# Mutations in an antibody Fv modeled against a bacterial DUF4258 domain-containing protein

The target was a bacterial DUF4258 domain-containing protein: MEVLGYKISKHLERYLSGIRSFIKTEWIARVILEPEFVEEVSEEEVRLWKKIPEFGNRFLRVVVNPKDKIIITAFF

The starting Fv, numbered sequentially along each chain, was: VH: QVQLVQSGAEVKKPGASVKVSCKAFGYTFTDHYIHWVRQAPGQGLEWVGWILPYYGTTNYAQKFQGRVTMTRDTSISTAYMELSRLRSDDTAVYYCAREDDDSLAMAIWGQGTMVTVSS VL: DIQMTQSPSSVSASVGDRVTIACRASESVLSELNWYQQRPGKAPQLLIYAASNLQSGVPSRFSGSGSGTDFTLTINSLQPEDFATYYCQQFAVEPETFGGGTKLEIK

Computed backbone of the complex, before any changes:
């Protein structure tokens, strides 16, 4: 599975499918495209935040590896 | 047999640091989140944070931010939790737990490591 | 942070009884709630995941229900080995948080 040219880690893919799919891929895409906050931890780890109105206006954090184009994880 | 085995009990003085290990057996260590949960004597469970060993990515409860560091050594399938600037209310059993593939819940637990902080 | 409130804090019951334990979240956690059993001196064990799903190897006398903010764990036909403390835990929002526990004592 890919989102905006990023591959999804197998860990995140489990959360996006099956009975545990409360985080939507659409929300992950919004965070990556228009983040409200960005933290560059390393060349291989960047953290992105955006509020998601559909989930109580809470911040969704998306963790990406921009070097390898991978979405590592996402969580509220 | 899937199993997490933790290091032995520790006695520390206030202001010291402790590093607890959690060695994984019987599965591909890098494929699953490892959570750390603690329990003070006679008290409930408190989530400390997780590490995703494949990437080394972590998240900590705000209460521990700045005092806890979670790491791993993938070559020996071992996760670590280090807690610094210990105080007496850090006395607890510290558990590591693995998320399960199907449930995505903490299904596999280590035996716990008692950390006692006393003068 | 989402606070998880369990009630009662303790309950005494007889073998064969039906016991219900409640867990309330301060904000909706959808169905993202787990139940754990902890026997004295042992690590917790997963019973129920995602509100209502029985973990493999757990007896069918255990069941979970609820969504949003209100959840229950039910034990039908209580057995002597069910003497333990039970914790709910939400994972919708980090930090993940546990309820304060419910201690089940056998009369």
């Amino acid at each position: 599975m890919e989102v905006l040219g990023y591959k999804i880690s197998k860990h995140l893919e489990r959360y996006l499918s099956g009975i545990r799919s409360f985080i939507k891929t659409e929300w992950i895409a919004r965070v990556i495209l228009e983040p409200e906050f960005v933290e560059e931890v390393s060349e291989e780890e960047v953290r992105l935040w955006k509020k998601i109105p559909e989930f109580g206006n809470r911040f969704l954090r998306v963790v990406v590896n921009p070097k390898d184009k991978i979405i590592i994880t996402a969580f509220f | 047999q899937v199993q997490l085995v933790q290091s032995g009990a520790e006695v520390k003085k206030p202001g010291a640091s402790v590093k607890v290990s959690c060695k994984a057996f019987g599965y591909t260590f890098t494929d699953h989140y490892i959570h750390w949960v603690r329990q003070a004597p006679g008290q409930g469970l408190e989530w400390v944070g997780w590490i995703l060993p494949y990437y080394g990515t972590t998240n900590y409860a705000q209460k521990f931010q700045g005092r806890v560091t979670m790491t791993r050594d993938t070559s020996i399938s071992t996760a670590y939790m280090e807690l610094s600037r210990l105080r007496s209310d850090d006395t607890a059993v510290y558990y590591c737990a693995r998320e399960d593939d199907d449930s995505l819940a903490m299904a596999i637990w280590g035996q716990g490591t008692m950390v006692t902080v006393s003068s | 942070d989402i606070q998880m409130t369990q009630s009662p804090s303790s309950v005494s019951a007889s073998v064969g009884d039906r016991v219900t334990i409640a867990c309330r979240a301060s904000e909706s956690v959808l169905s993202e709630l787990n139940w754990y059993q902890q026997r004295p001196g042992k690590a917790p064990q997963l019973l129920i995941y995602a509100a209502s799903n029985l973990q493999s190897g757990v007896p069918s006398r255990f069941s979970g229900s609820g969504s949003g903010t209100d959840f229950t764990l039910t034990i039908n036909s209580l057995q002597p080995e069910d003497f333990a403390t039970y914790y709910c835990q939400q994972f919708a929002v980090e930090p993940e948080t546990f309820g304060g526990g419910t201690k089940l004592e056998i009369k």

All structures and effects on binding described here were computed, and none was tested by experiment.

1. The first candidate combined heavy-chain S103R with light-chain N53V. The serine had made a backbone hydrogen bond to target R20, and the asparagine had grazed target I19. The pair ranked far worse than the starting design, which remained the incumbent. No reliable binding mode emerged, possibly because the new arginine brought positive charge close to target R20.

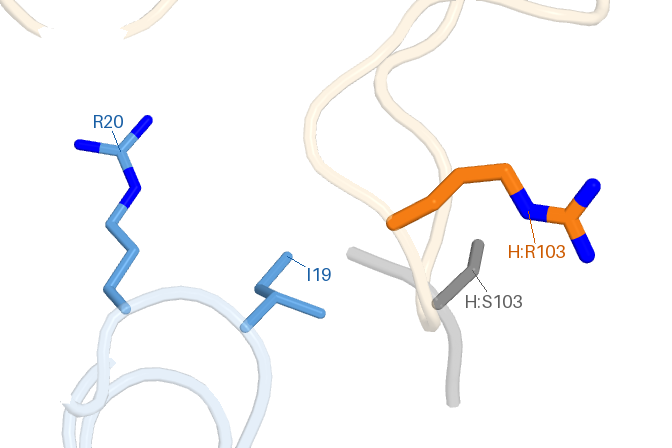
Heavy-chain S103R is shown near target I19 and R20, with the old side chain gray, the new one orange and target residues blue. Throughout, dashed lines are the polar contacts of just the one model drawn; the discussion ignores those that don't recur across predictions.

2. Heavy-chain L104Y replaced a leucine that lay against target Y15 and R20. The result was a large predicted loss. The antibody could not be placed with confidence, which suggested that a long, rigid ring fitted this site poorly.

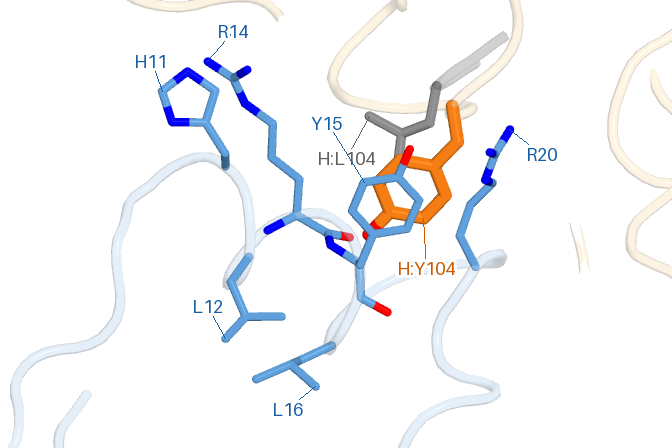
Heavy-chain L104Y is overlaid on the incumbent's pose near target R14, Y15 and R20.

3. Light-chain A92F enlarged an alanine that only just reached target F22, F55 and F76. It was predicted to be harmful. The ring packed against target F22 and F55, and some heavy-chain contacts appeared, but target R20 lost its hold on heavy-chain S103 and light-chain F91. Phenylalanine may have been bulky enough to shift the surrounding loops.

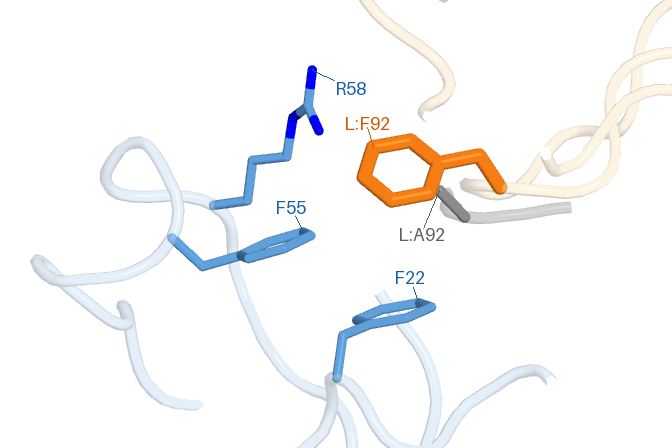
Light-chain A92F is shown with target F22, F55 and R58.

4. Heavy-chain T30S and L52T altered two neighbors of target H11, which the threonine had brushed and the leucine had packed against. Together they were predicted to be harmless, though no better, and the incumbent stayed. Neither new residue touched the target steadily. A hydrogen bond from heavy-chain T58 to target R47 replaced one from heavy-chain T57 to target E45, so the interface seemed able to adjust.

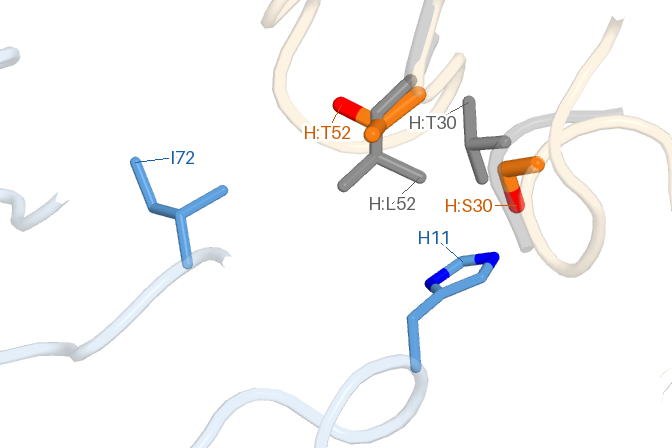
Heavy-chain L52T and T30S are shown with target H11 and I72.

5. Heavy-chain Y54R was paired with light-chain E94P. The tyrosine had no stable contact, whereas the glutamate rested on target F75 and hydrogen-bonded, backbone to backbone, with target F76. This candidate ranked far worse and gave no dependable complex. Proline lacks an amide hydrogen and may have broken the backbone pairing, although the arginine could also have contributed.

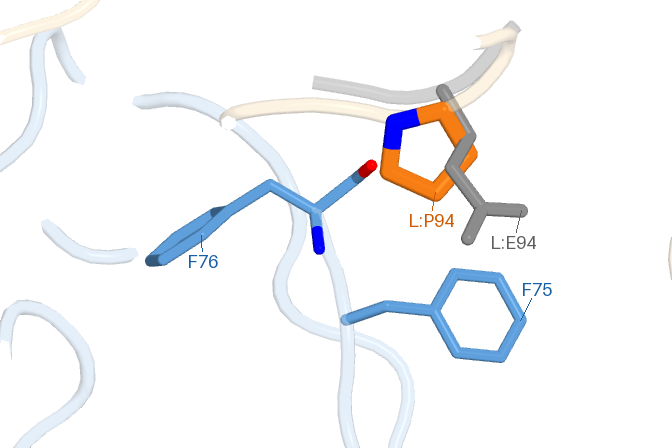
Light-chain E94P is overlaid on the incumbent's pose beside target F75 and F76.

6. Heavy-chain Y33L and L52W changed two residues that contacted target H11, the tyrosine also hydrogen-bonding to target T73. The combination was predicted to be very harmful. Its binding geometry was uncertain; tryptophan may have crowded target H11, but the mutations were not separated.

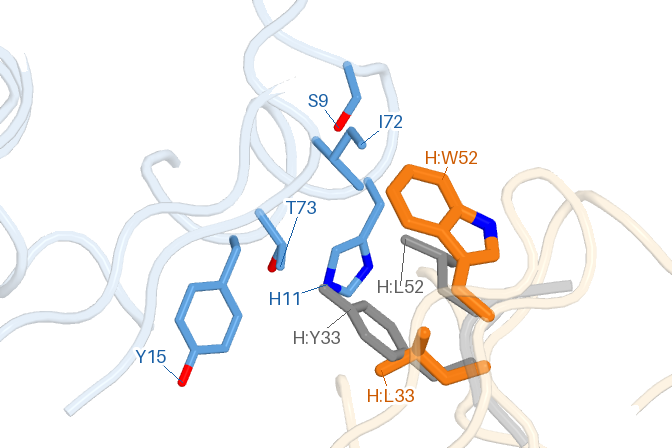
Heavy-chain L52W and Y33L are shown with target H11, Y15, I72 and T73.

7. Heavy-chain D31Y came with light-chain L30I. The aspartate had formed a salt bridge with target K10 and a backbone hydrogen bond to target H11, while the leucine lay on target F22 and F55. A large predicted loss followed, with no convincing placement of the antibody. Either the missing charge or the altered branching against the aromatic rings could have been responsible.

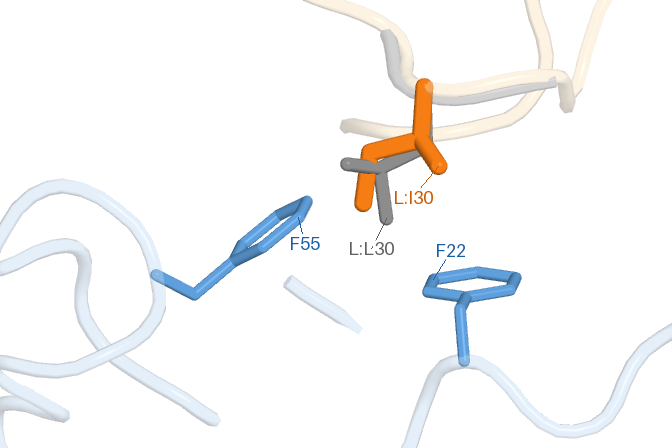
Light-chain L30I is overlaid on the incumbent's pose beside target F22 and F55.

8. Light-chain A92V changed the alanine that skimmed target F22, F55 and F76. It was predicted to be helpful, and this candidate became the incumbent. Valine packed against target F22 and F55, while light-chain V93 let go of the latter, and heavy-chain T30 gained a backbone hydrogen bond to target H11. A small branched side chain apparently filled this hydrophobic space with less disturbance than phenylalanine.

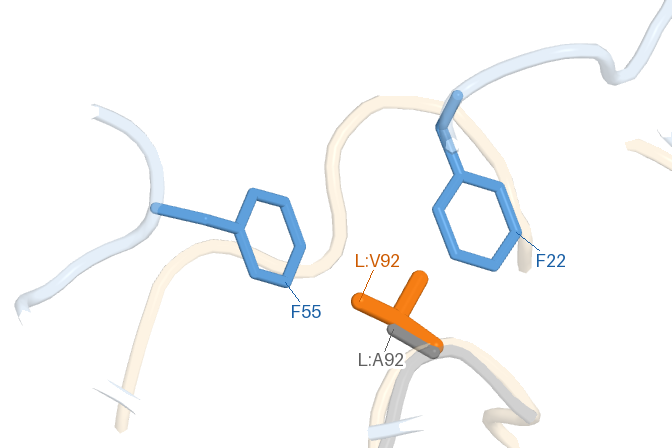
Light-chain A92V is shown with target F22 and F55.

9. Heavy-chain L104N put a short amide in place of the leucine, which in the new incumbent rested on target Y15. It ranked far worse. Asparagine made only glancing contact with target Y15 and R20, and heavy-chain Y55 lost target I70. The mutation probably surrendered hydrophobic packing without reaching a hydrogen-bond partner.

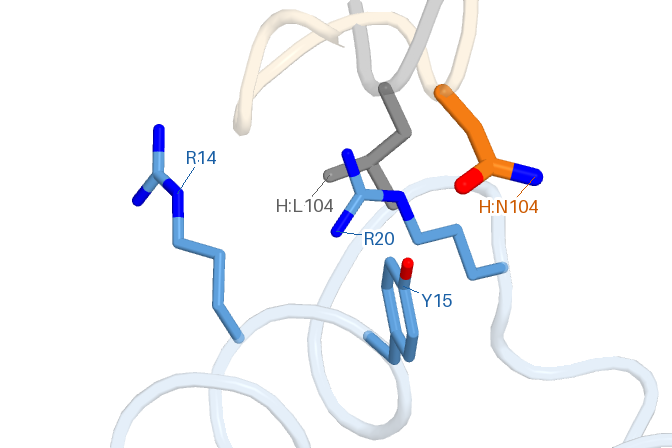
Heavy-chain L104N is shown with target R14, Y15 and R20.

10. Heavy-chain D31H and S103G were made together. The aspartate had held a salt bridge to target K10 and backbone hydrogen bonds to target H11 and R14; the serine had lightly touched target R20. The predicted loss was large, and the complex could not be modeled reliably. Removing the negative charge or loosening the loop with glycine were both plausible causes.

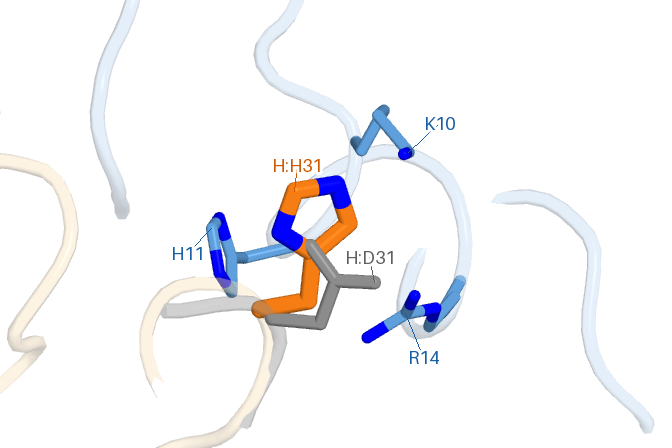
Heavy-chain D31H is overlaid on the incumbent's pose near target K10, H11 and R14.

11. Heavy-chain Y55S removed a ring lying across target S9, I70 and I72, while light-chain L30H replaced the leucine on target F22 and F55. The pair was predicted to be very harmful. No trustworthy arrangement was found, perhaps because both mutations put more polar groups against hydrophobic surfaces.

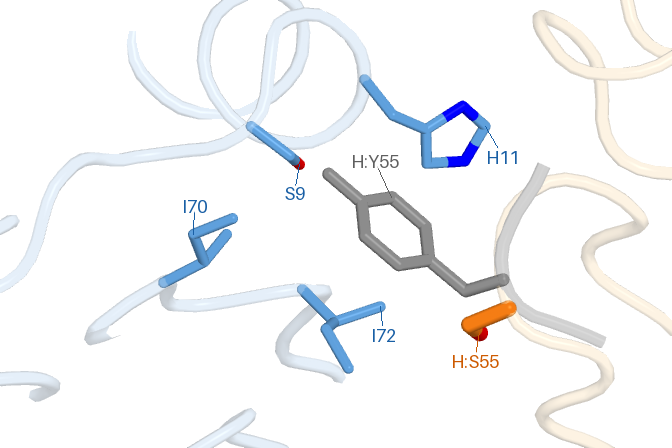
Heavy-chain Y55S is shown with target S9, H11, I70 and I72.

12. Heavy-chain L104F and light-chain V93L enlarged the leucine on target Y15 and the valine on target R58 and F76. This candidate ranked worse. Both new residues kept those contacts, and phenylalanine added target R20, but heavy-chain E99 lost its hydrogen bond to target Y15. The extra bulk may have cost more in polar bonding than it returned in packing.

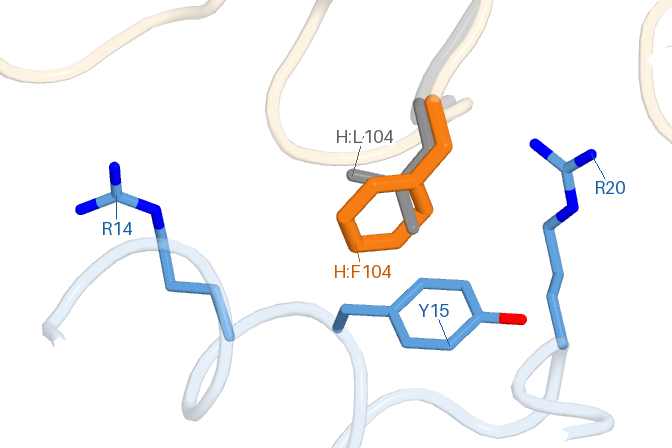
Heavy-chain L104F is shown with target R14, Y15 and R20.

13. Heavy-chain Y33F accompanied heavy-chain L104Q. The tyrosine had contacted target H11 and Y15 and hydrogen-bonded to target T73, and the leucine had rested on target Y15. The outcome was a predicted gain, and both mutations were carried forward. Phenylalanine kept the ring contacts without the hydrogen bond. Glutamine lay along target Y15, I19 and R20 and hydrogen-bonded to the backbone of target R14 and R20, while heavy-chain E99 gained a salt bridge to target R20. Glutamine's extra length plausibly reached partners that asparagine could not, although this candidate did not isolate its effect.

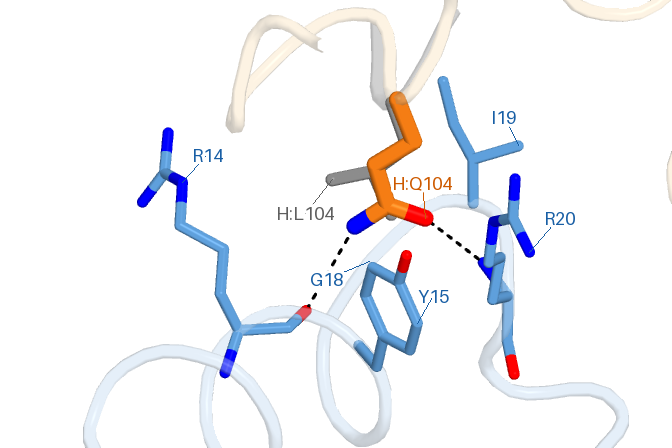
Heavy-chain L104Q is shown with target R14, Y15, I19 and R20.

14. Heavy-chain F33L was combined with light-chain E32V. The phenylalanine had touched target H11 and Y15, and the glutamate target F22. This candidate ranked better and became the incumbent. Leucine retained target H11, heavy-chain E99 now packed against target Y15, and heavy-chain Q104 lost a hydrogen bond made by its own backbone. Valine contacted both target I19 and F22. Exchanging a charge for a nonpolar group on that hydrophobic patch was a likely benefit, but the credit could not be divided.

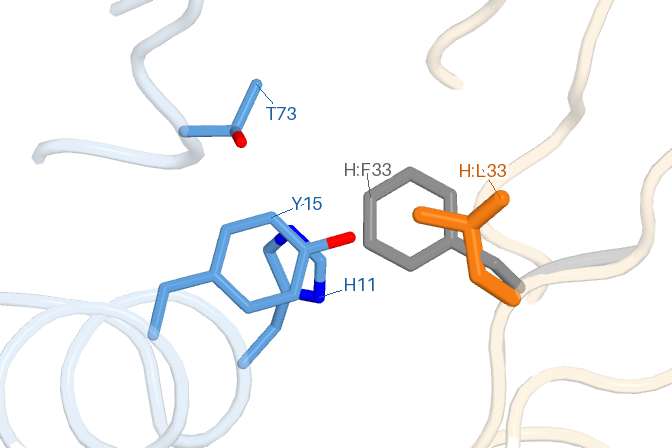
Heavy-chain F33L is shown with target H11, Y15 and T73.

15. Heavy-chain Q104G deleted the side chain that bonded to the backbone of target R14 and R20 and lay against target Y15 and I19. It was predicted to be harmful. Glycine scarcely reached target I19 and R20, and light-chain Y49 also lost contact with target I19. This single mutation supported the inference that the glutamine side chain itself mattered.

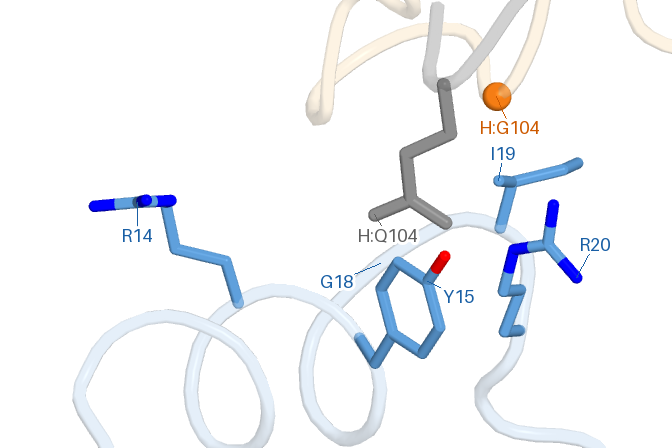
Heavy-chain Q104G is shown with target R14, Y15, I19 and R20.

16. Heavy-chain T57W was joined by heavy-chain E99L. The threonine had grazed target E45, V63 and I72; the glutamate had packed against and hydrogen-bonded to target Y15 and formed a salt bridge with target R20. The pair ranked far worse. Tryptophan spread over target E44, E45, V63 and I72, but heavy-chain L52 and Y55 lost contacts. Leucine kept only the packing with target Y15, and target R20 paired with light-chain E94 instead. Lost polar bonds, displaced neighbors or both probably outweighed the added surface.

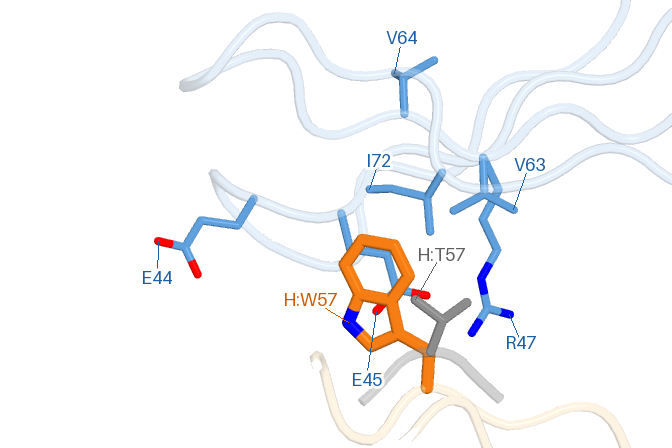
Heavy-chain T57W is shown with target E44, E45, V63 and I72.

17. Heavy-chain Y55W and light-chain V93Y enlarged the tyrosine on target S9, I70 and I72 and the valine on target R58 and F76. A predicted loss left the incumbent in place. Both residues kept their partners, and the new tyrosine added target F55, so the contacts did not explain the result.

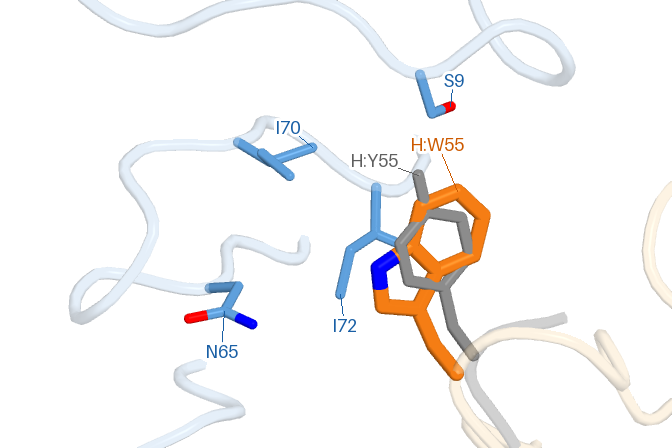
Heavy-chain Y55W is shown with target S9, N65, I70 and I72.

The best design was candidate 14, which carried heavy-chain Y33L and L104Q and light-chain E32V and A92V. It ranked far better than the starting design, and its interface was modeled with confidence.

Its sequence was: VH: QVQLVQSGAEVKKPGASVKVSCKAFGYTFTDHLIHWVRQAPGQGLEWVGWILPYYGTTNYAQKFQGRVTMTRDTSISTAYMELSRLRSDDTAVYYCAREDDDSQAMAIWGQGTMVTVSS VL: DIQMTQSPSSVSASVGDRVTIACRASESVLSVLNWYQQRPGKAPQLLIYAASNLQSGVPSRFSGSGSGTDFTLTINSLQPEDFATYYCQQFVVEPETFGGGTKLEIK

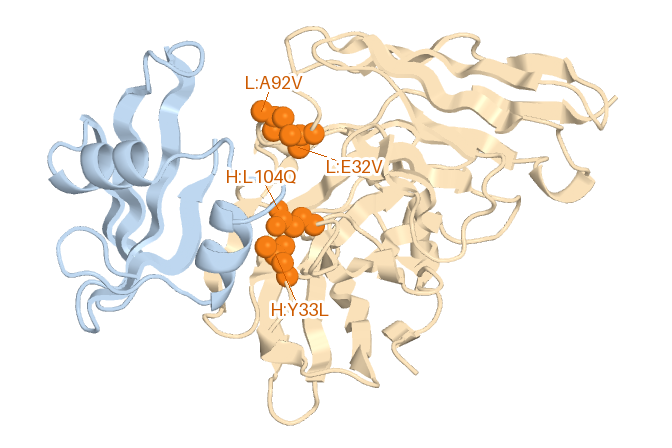
The final complex is shown with the target pale blue, the antibody pale orange and side chains that differ from the start as orange spheres.

Overall, the predictions favored compact aliphatic side chains against the hydrophobic patch of target I19, F22 and F55, supplied by light-chain L30, V32 and V92. Around target R14, Y15 and R20 they favored polar partners: glutamine at heavy-chain 104, long enough to reach the target backbone, and acidic residues at heavy-chain 99 and 101 and light-chain 96. Heavy-chain Y55 covered target I70 and I72, heavy-chain W50 and N59 met target F75, and light-chain E94 paired with the backbone of target F76. Leucine sufficed at heavy-chain 33, beside target H11.

The predictions disfavored phenylalanine at light-chain 92 and tyrosine, asparagine or glycine at heavy-chain 104. On the weaker evidence of paired mutations, they also favored keeping heavy-chain D31, Y55, E99 and S103 and light-chain L30, V93 and E94. Larger aromatic side chains often added contacts, yet the candidates carrying them ranked worse, so matching size and polarity to each site appeared to matter more than covering extra surface.